Side-chain substitutions in a minibinder for a bacterial Knr4/Smi1-like protein

The starting design is a helical minibinder of 93 residues, modelled with its third and fourth helices and their connecting loop against a bacterial Knr4/Smi1-like domain-containing protein.

Target: MFQMQPDENTIGLFASTSIGAIRMAMTHLVDQLRQRDDCQVLPPTGVPSVGLPLPSGVEEFYRLCGGATLFQGADYSIDIVAPSDFVRANPVIVGEDGAGDISYDWFVIAKTGEQYITIDINESRSGRCYDSFWDRHGVAGECQVVATSFERLLEQLIEGHGAYWYWLEDEFQSLGDAYDE

Starting binder: MRPDEEIRRLLEEMEREYPDPEFEEAADRAYEIVERMRGDPEAFERALGKFRAIARIIISLKGGIKQPESSRELNERRLRRYSRELVELVKEA

Structure prediction before any mutation:
């Protein structure tokens, strides 16, 4: 009689499958960027080491490339930062570390001027992306979740093709505030 | 929305939620920013941005939003810093 043991073996199998799906999705998204005349994909320069595990989509993105400029010349152009700029958000945006706050583990993932998108690398929130525009970053009630993974952020940015940022559109279904429990 | 209308709407929300004579004086200075800085778009955008941040922080801190004490402390420091910077920008305009 065959009997399933879902504890250890099932967890390992699902993790392996999920990683494979993420790698395929990231390869496809980066290939889409490389095919566009208005995007610049930089050569890989290594996966940044930040002392915490990276969300798998971020790790795979930096394995494939060293950042990208999306929709150069468009009103809603944005950069996915190079590995050297994938840093904790608070020193860059606020001017201090914010140690002990949930924003401590938020990292800059995208930017244009003083406009930032951050990604959470805390294990319980890993991969959540926030509207960290400098006038709302880290402000409870004013700092919305714009994606639940980097793959989803990048996919939605590509769909917008520089004509808009999708989280500012009336049709955007709220994902809640960064400080919601 | 025009920047002066956005400032007005934010100030009305803050005044409704947090009536404070010192904030009313800061609001009057925000309208001065709009008038003085129209001829320098970059300076105007910096001042408007600081005002927006101040307003959002005040709404968050005073509006009963549940949040960790660490977030309150961080944003109280930001509020004080941005307020000083806004005053300096208005003086130089």
């Amino acid at each position: 009689m065959f009997q399933m043991q879902p504890d250890e073996n099932t967890i390992g199998l699902f993790a392996s499958t999920s990683i494979g799906a993420i790698r395929m999705a990231m390869t496809h998204l980066v290939d889409q960027l490389r095919q566009r005349d208005d995007c610049q994909v930089l050569p890989p320069t290594g996966v940044p080491s930040v002392g915490l595990p990276l969300p798998s989509g971020v790790e795979e993105f930096y394995r494939l490339c060293g950042g990208a400029t999306l929709f150069q010349g468009a009103d809603y152009s944005i950069d996915i930062v190079a590995p050297s700029d994938f840093v904790r958000a608070n020193p860059v945006i606020v001017g201090e570390d914010g140690a002990g706050d949930i924003s401590y583990d938020w990292f800059v993932i995208a930017k244009t001027g003083e406009q930032y998108i951050t990604i959470d690398i805390n294990e319980s929130r890993s991969g959540r992306c926030y509207d960290s525009f400098w006038d709302r970053h880290g402000v409870a009630g004013e700092c919305q979740v714009v994606a639940t993974s980097f793959e989803r952020l990048l996919e939605q940015l590509i769909e917008g093709h520089g004509a808009y940022w999708y989280w500012l559109e009336d049709e955007f279904q709220s994902l809640g505030d960064a400080y919601d429990e | 929305m025009r920047p002066d209308e956005e400032i007005r709407r934010l100030l009305e929300e803050m005044e409704r939620e947090y009536p404070d004579p010192e904030f009313e004086e800061a609001a009057d200075r925000a309208y001065e920013i709009v008038e003085r800085m129209r001829g320098d778009p970059e300076a105007f955008e910096r001042a408007l941005g600081k005002f927006r941040a101040i307003a959002r922080i005040i709404i968050s801190l005073k509006g009963g939003i549940k949040q960790p004490e660490s977030s309150r402390e961080l944003n109280e420091r930001r509020l004080r810093r941005y307020s000083r910077e806004l005053v300096e920008l208005v003086k130089e305009a």

The site consists mostly of loops. Binder helix 3 lies along target residues W134 to E142, the connecting loop reaches target A140 and E181, and helix 4 runs past target V94, E96 and D101. Below, target residues are always marked as such, and all others belong to the binder. Every structure and outcome comes from computation, with nothing measured in the laboratory.

Q: Step 1 applies E24->V/E45->A to the starting design. Neither glutamate, in helices 2 and 3 respectively, keeps in contact with the target. What happens?

A: The pair is computed to be favorable and gives the new running best. The replacements make no lasting contact either, so contacts do not explain the gain. Shedding two negative charges may help against an acidic target.

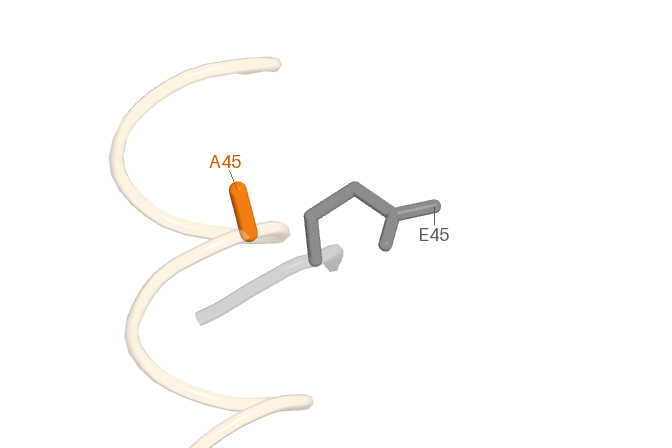
E45->A, with no target residue near enough to draw; close-ups show old side chains in gray, new ones in orange and target residues in blue. Only one of the repeated predictions is pictured each time, with dashes for its possible hydrogen bonds; some don't hold up in repeat predictions, and the text doesn't count them.

Q: Step 2 is R56->N/N75->T. R56 in helix 3 forms salt bridges with target D135 and E142 while lying against target R136. N75 in helix 4 hydrogen-bonds to the backbone of target G138. How does the variant fare?

A: The modelled interaction gets much weaker, and the pair is dropped. N56 hydrogen-bonds to target D135, but both salt bridges disappear, and T75 only grazes the target loop. A short, neutral side chain probably cannot span two carboxylates as arginine does, though either substitution could be responsible.

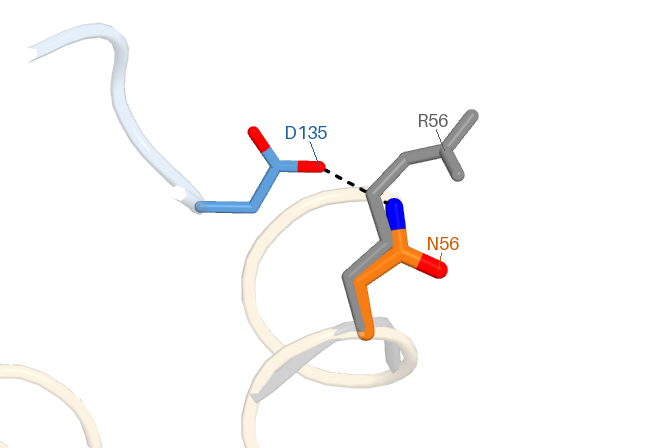
R56->N beside target D135, with the old binder superimposed on the new pose.

Q: Step 3 makes S71->D/Y82->D in helix 4. S71 touches target Y179 and hydrogen-bonds through its backbone to target D101, while Y82 brushes target I93 and V94. What follows?

A: This is predicted to be severely damaging and is discarded. No reliable binding arrangement emerges, so there are no new contacts to interpret. Repulsion between the added aspartates and the acidic site is a plausible cause.

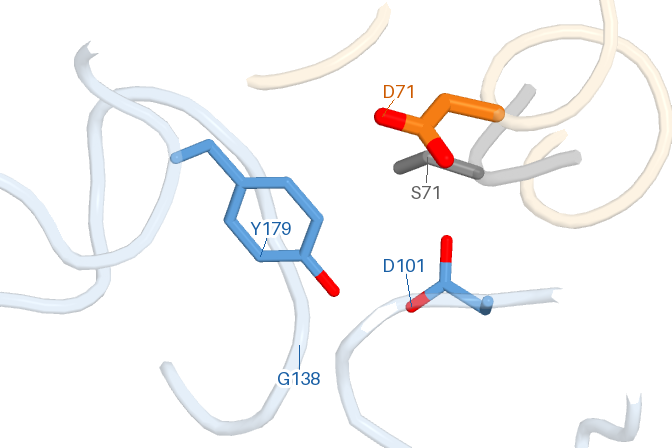
S71->D overlaid on the earlier pose, with target D101, G138 and Y179.

Q: Step 4 tries G49->A/R56->L in helix 3. G49 lightly touches target W134 and D135, and R56 bridges target D135 and E142. What is the effect?

A: The variant is expected to be a weaker binder and is set aside. A49 rests on target W134, L56 lies against target R136 and E142, and R52 picks up a salt bridge to target D135. These apparently fail to replace the charge pairing of R56, consistent with step 2.

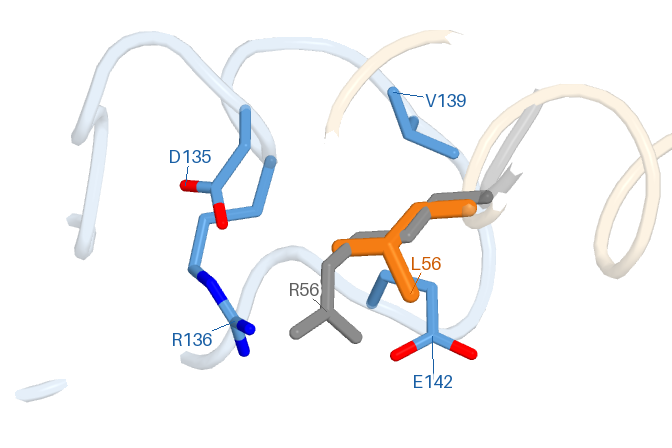
R56->L among target D135, R136, V139 and E142.

Q: Step 5 is A53->I/P68->K. A53 in helix 3 sits against target D135, and P68 in the loop just reaches target Y179. How does the design respond?

A: The pair is computed to be highly unfavorable, and the running best stands. The binder can no longer be placed with confidence. Branched isoleucine may not fit where alanine does, but losing proline's restraint on the loop could also matter.

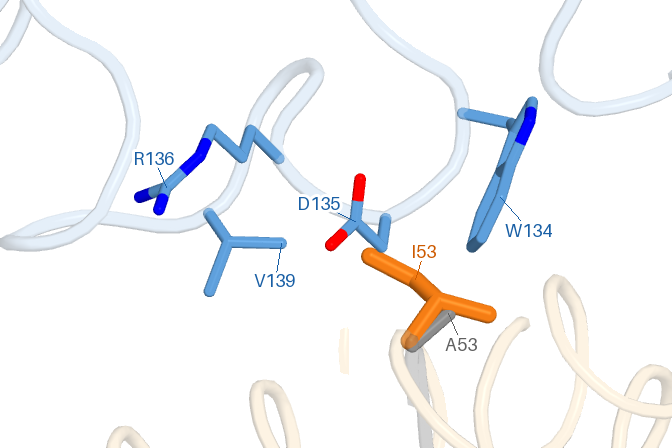
A53->I overlaid on the earlier pose, with target W134, D135, R136 and V139.

Q: Step 6 makes K50->L in helix 3. The lysine touches target W134 in the starting design but has no stable contact in the running best. What does leucine do?

A: The modelled interaction gets stronger, and L50 is carried forward. It lies against target W134, whose broad indole ring likely suits a nonpolar neighbor better than a charged one. Elsewhere, E6 and R9 gain salt bridges to target R136 and E142 respectively, so the benefit may not be wholly local.

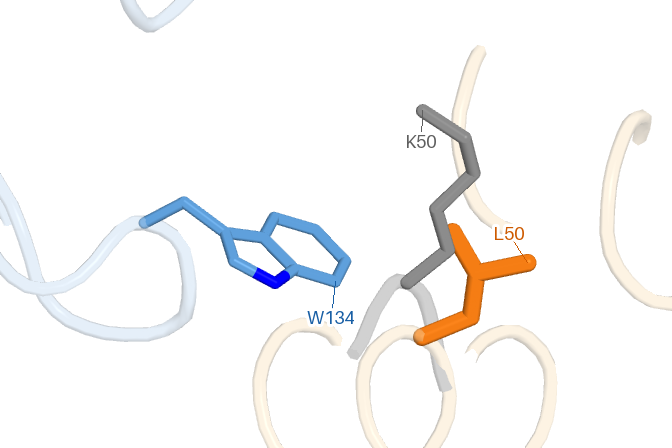
K50->L next to target W134.

Q: Step 7 is S71->F in helix 4, where serine now hydrogen-bonds to target D101 through both backbone and side chain. What does an aromatic ring change?

A: It is predicted to be tolerated, with no clear gain, so S71 stays. F71 contacts target N90, G98, D101 and G138, and Q67 gains hydrogen bonds, while the E6 and R9 salt bridges vanish. New contacts seem roughly to offset lost ones. With room for a ring here, any harm from aspartate in step 3 is unlikely to reflect size.

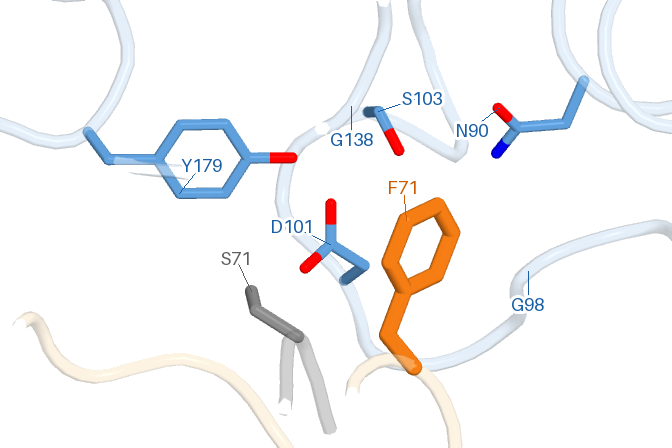
S71->F with target N90, G98, D101, S103, G138 and Y179.

Q: Step 8 brings S70->A/K91->R to helix 4. S70 hydrogen-bonds to target D101 and the backbone of target G100, while K91 has no regular partner on the target. What is the result?

A: The pair is predicted to be advantageous, and both join the running best. A70 nestles against target G100 and D101, and R91 stays out of contact. In the loop, K66 pairs with target E181 and P68 settles on target Y179, while the E6 and R9 bridges are lost. Serine's hydrogen bonds may scarcely repay the cost of shedding water, although this step does not isolate alanine's share.

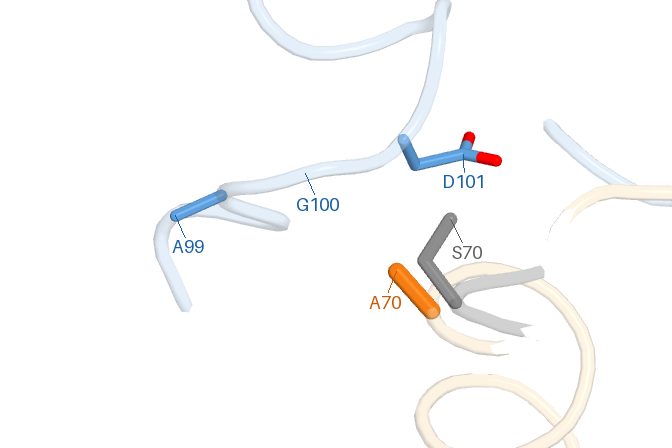
S70->A beside target A99, G100 and D101.

Q: Step 9 is R46->K/R52->E in helix 3. R46 now forms a salt bridge with target E114 and leans on target W134, whereas R52 only skims target D135. How does this compare?

A: The modelled interaction is essentially unchanged, and neither substitution is adopted. K46 loses the bridge and hardly reaches target W134, and E52 puts like charge near target D135. The contacts do not explain why this costs so little, though lysine does preserve the positive charge at position 46.

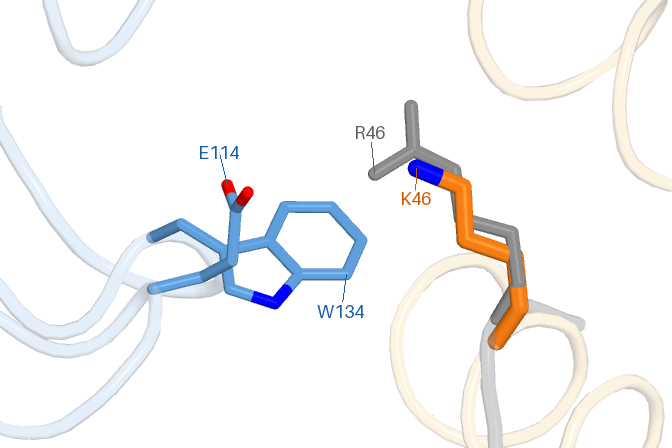
R46->K near target E114 and W134.

Q: Step 10 tries L74->M/S83->T in helix 4. L74 rests against target E96, and S83 makes no persistent contact. What comes of it?

A: A weaker binder is expected, so the running best is retained. M74 touches target V94 as well as target E96, and T83 remains unengaged, but the bridge from K66 to target E181 is lost. Flexible methionine may seat the helix less well than leucine, though a cost from threonine, a poor helix former, cannot be excluded.

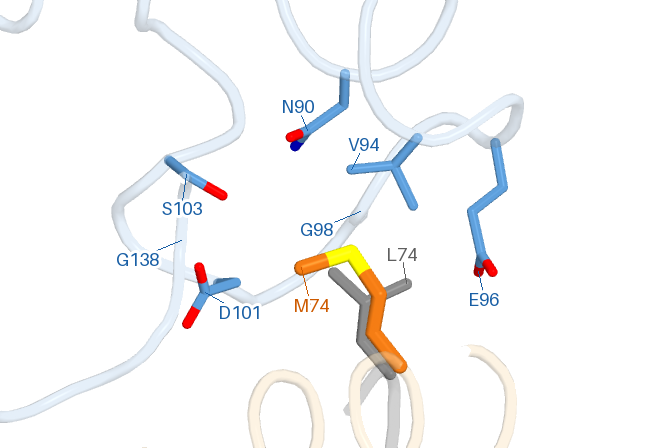
L74->M amid target residues including V94, E96 and G98.

Q: Step 11 makes S60->I in helix 3, where serine hydrogen-bonds to the backbone of target A140. What is predicted?

A: The substitution is computed to be strongly unfavorable and is rejected. I60 makes only glancing contact with target V139 and A140. The binder shifts, pulling I57 off target V139 and loosening the packing of R56. The position seems to need a small side chain, a hydroxyl for the target backbone, or both.

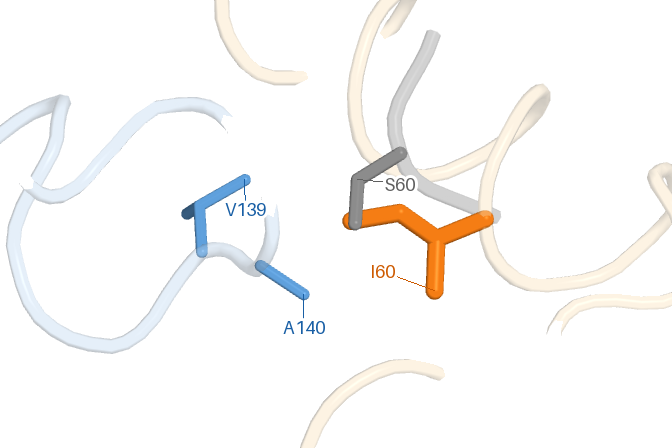
S60->I beside target V139 and A140.

Q: Step 12 is R46->E/K66->Q. R46 in helix 3 contacts target W134 and pairs with target E114, and K66 in the loop pairs with target E181. Where does this leave the design?

A: The modelled interaction becomes far weaker, and the pair is not kept. Neither new residue holds on to the target. Reversing one positive charge and neutralizing another probably removes attraction to the acidic surface, a charge cost that lysine at position 46 avoids.

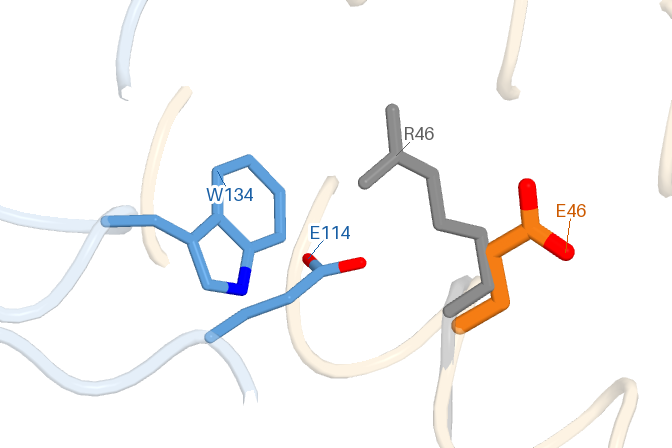
R46->E with target E114 and W134.

Q: Step 13 combines R46->S/L74->E. R46 in helix 3 engages target E114 and W134, and L74 in helix 4 lies on target E96. What is the outcome?

A: The combination is predicted to be very damaging and is abandoned. It yields no trustworthy model of the complex. A reasonable inference is that E74 repels target E96 while S46 gives up a useful charge, but their effects cannot be separated.

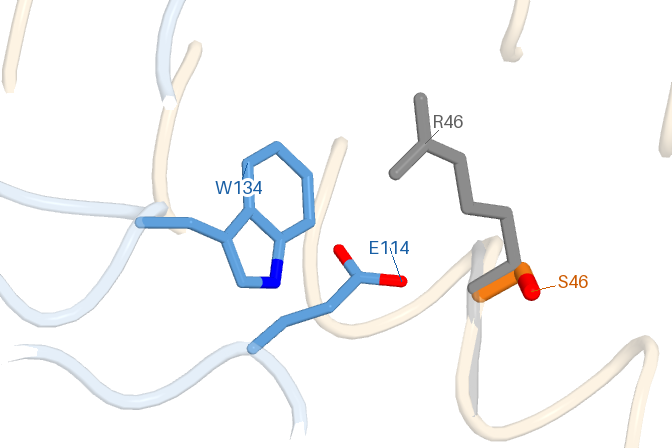
R46->S overlaid on the earlier pose, with target E114 and W134.

Q: Step 14 is I65->F/R81->Y. I65 in the loop touches target A140. R81 in helix 4 hydrogen-bonds to the backbone of target V94 and pairs with target E96. How do two aromatics fare?

A: They are predicted to be tolerated, about level with the running best, which stays in place. F65 covers target A140 and G141, while Y81 loses the arginine's contacts. Either the added packing compensates, or R81 is dispensable because R77 also pairs with target E96.

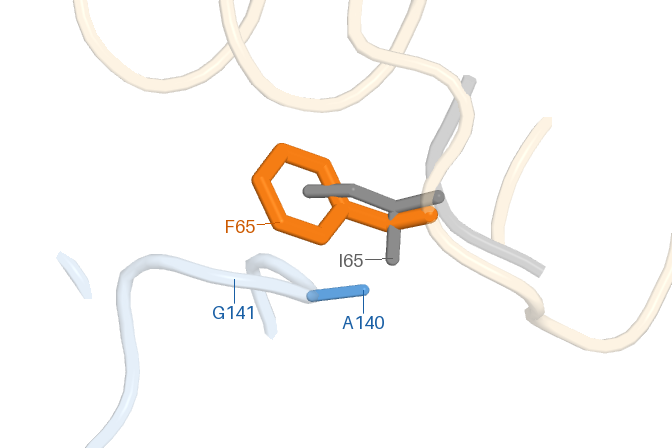
I65->F beside target A140 and G141.

Q: Step 15 makes L50->K/A70->S, restoring two starting residues. L50 in helix 3 lies on target W134, and A70 in helix 4 on target G100 and D101. What happens?

A: The variant is expected to be a much weaker binder, so L50 and A70 remain. K50 still touches target W134 and S70 hydrogen-bonds to target D101, but the salt bridges of R46 and K66 are lost. Together with steps 6 and 8, this suggests that the nonpolar pair supports the surrounding interface. R91, still present, does not sustain the gains.

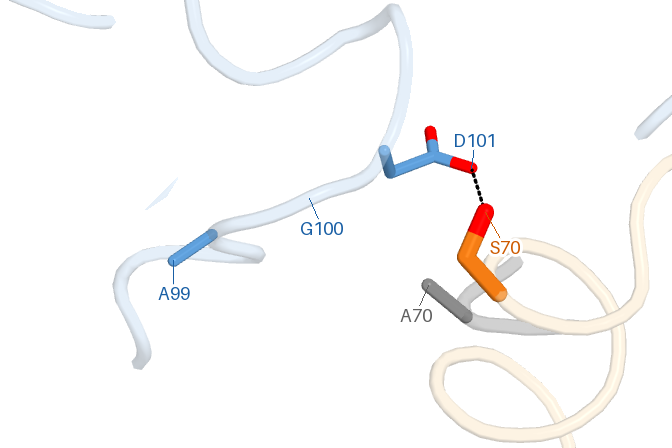
A70->S with target A99, G100 and D101.

Q: Step 16 tries L74->Q/R77->L in helix 4. Both old residues meet target E96, L74 by packing and R77 by a salt bridge. What is the effect?

A: The pair is computed to be markedly unfavorable and goes no further. Q74 only brushes target N90, V94 and G98, and L77 finds no lasting partner. Losing both holds on target E96 is the likely cause, perhaps compounded by K66 parting from target E181.

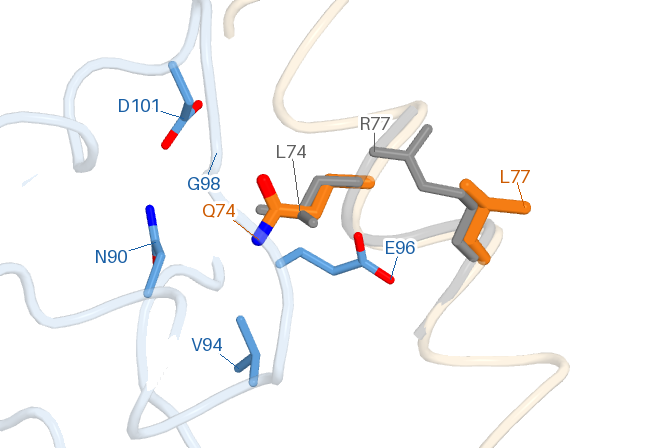
L74->Q/R77->L with target N90, V94, E96, G98 and D101.

Q: Step 17 is I59->W/Q67->N. I59 in helix 3 has marginal contact with target E142, and Q67 in the loop rests on target A140. How does it turn out?

A: The modelled interaction gets weaker, leaving the running best unchanged. W59 lies against target G141 and E142, but N67 loses contact, and K66 and P68 come away from target E181 and Y179. The disturbance to the loop seems to outweigh the new packing, whichever substitution causes it.

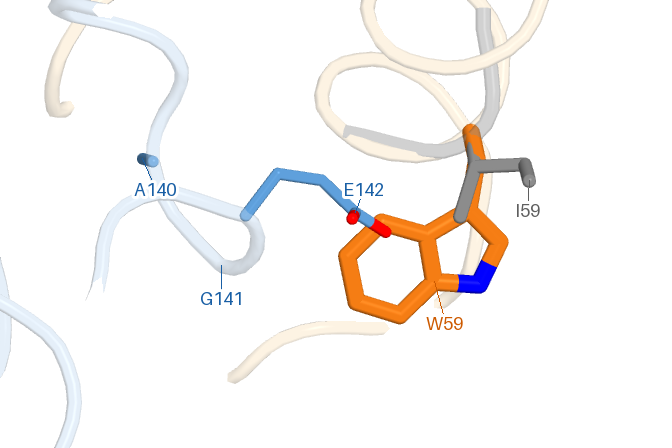
I59->W beside target A140, G141 and E142.

The overall best is the design from step 8, carrying E24->V/E45->A/K50->L/S70->A/K91->R. Its interface is modelled with confidence, and it is expected to be a much stronger binder than the starting design.

Final binder: MRPDEEIRRLLEEMEREYPDPEFVEAADRAYEIVERMRGDPEAFARALGLFRAIARIIISLKGGIKQPEASRELNERRLRRYSRELVELVREA

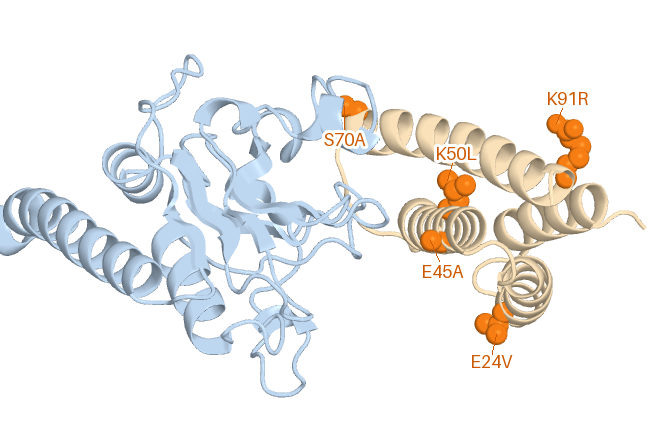
The final complex, with the target in pale blue, the binder in pale orange and side chains that differ from the start as orange spheres.

Against this target, the predictions favor positive side chains facing the acidic loops: R56 at target D135 and E142, arginine or lysine at position 46 near target E114, K66 at target E181 and R77 at target E96. They also favor nonpolar packing, with L50 on target W134 and L74 on target E96. Small residues appear best at close approaches: A53 by target D135, A70 by target G100 and D101, and S60 bonded to the backbone of target A140. The cases for L50 and S60 rest on single substitutions, while the others are inferred from pairs.

Positions 52, 65, 71 and 81 appear more permissive. The predictions argue against acidic residues at 46, 71 or 74, bulky branched residues at 53 or 60, and extra packing that comes at the expense of the R56 salt bridges or the contacts of the connecting loop.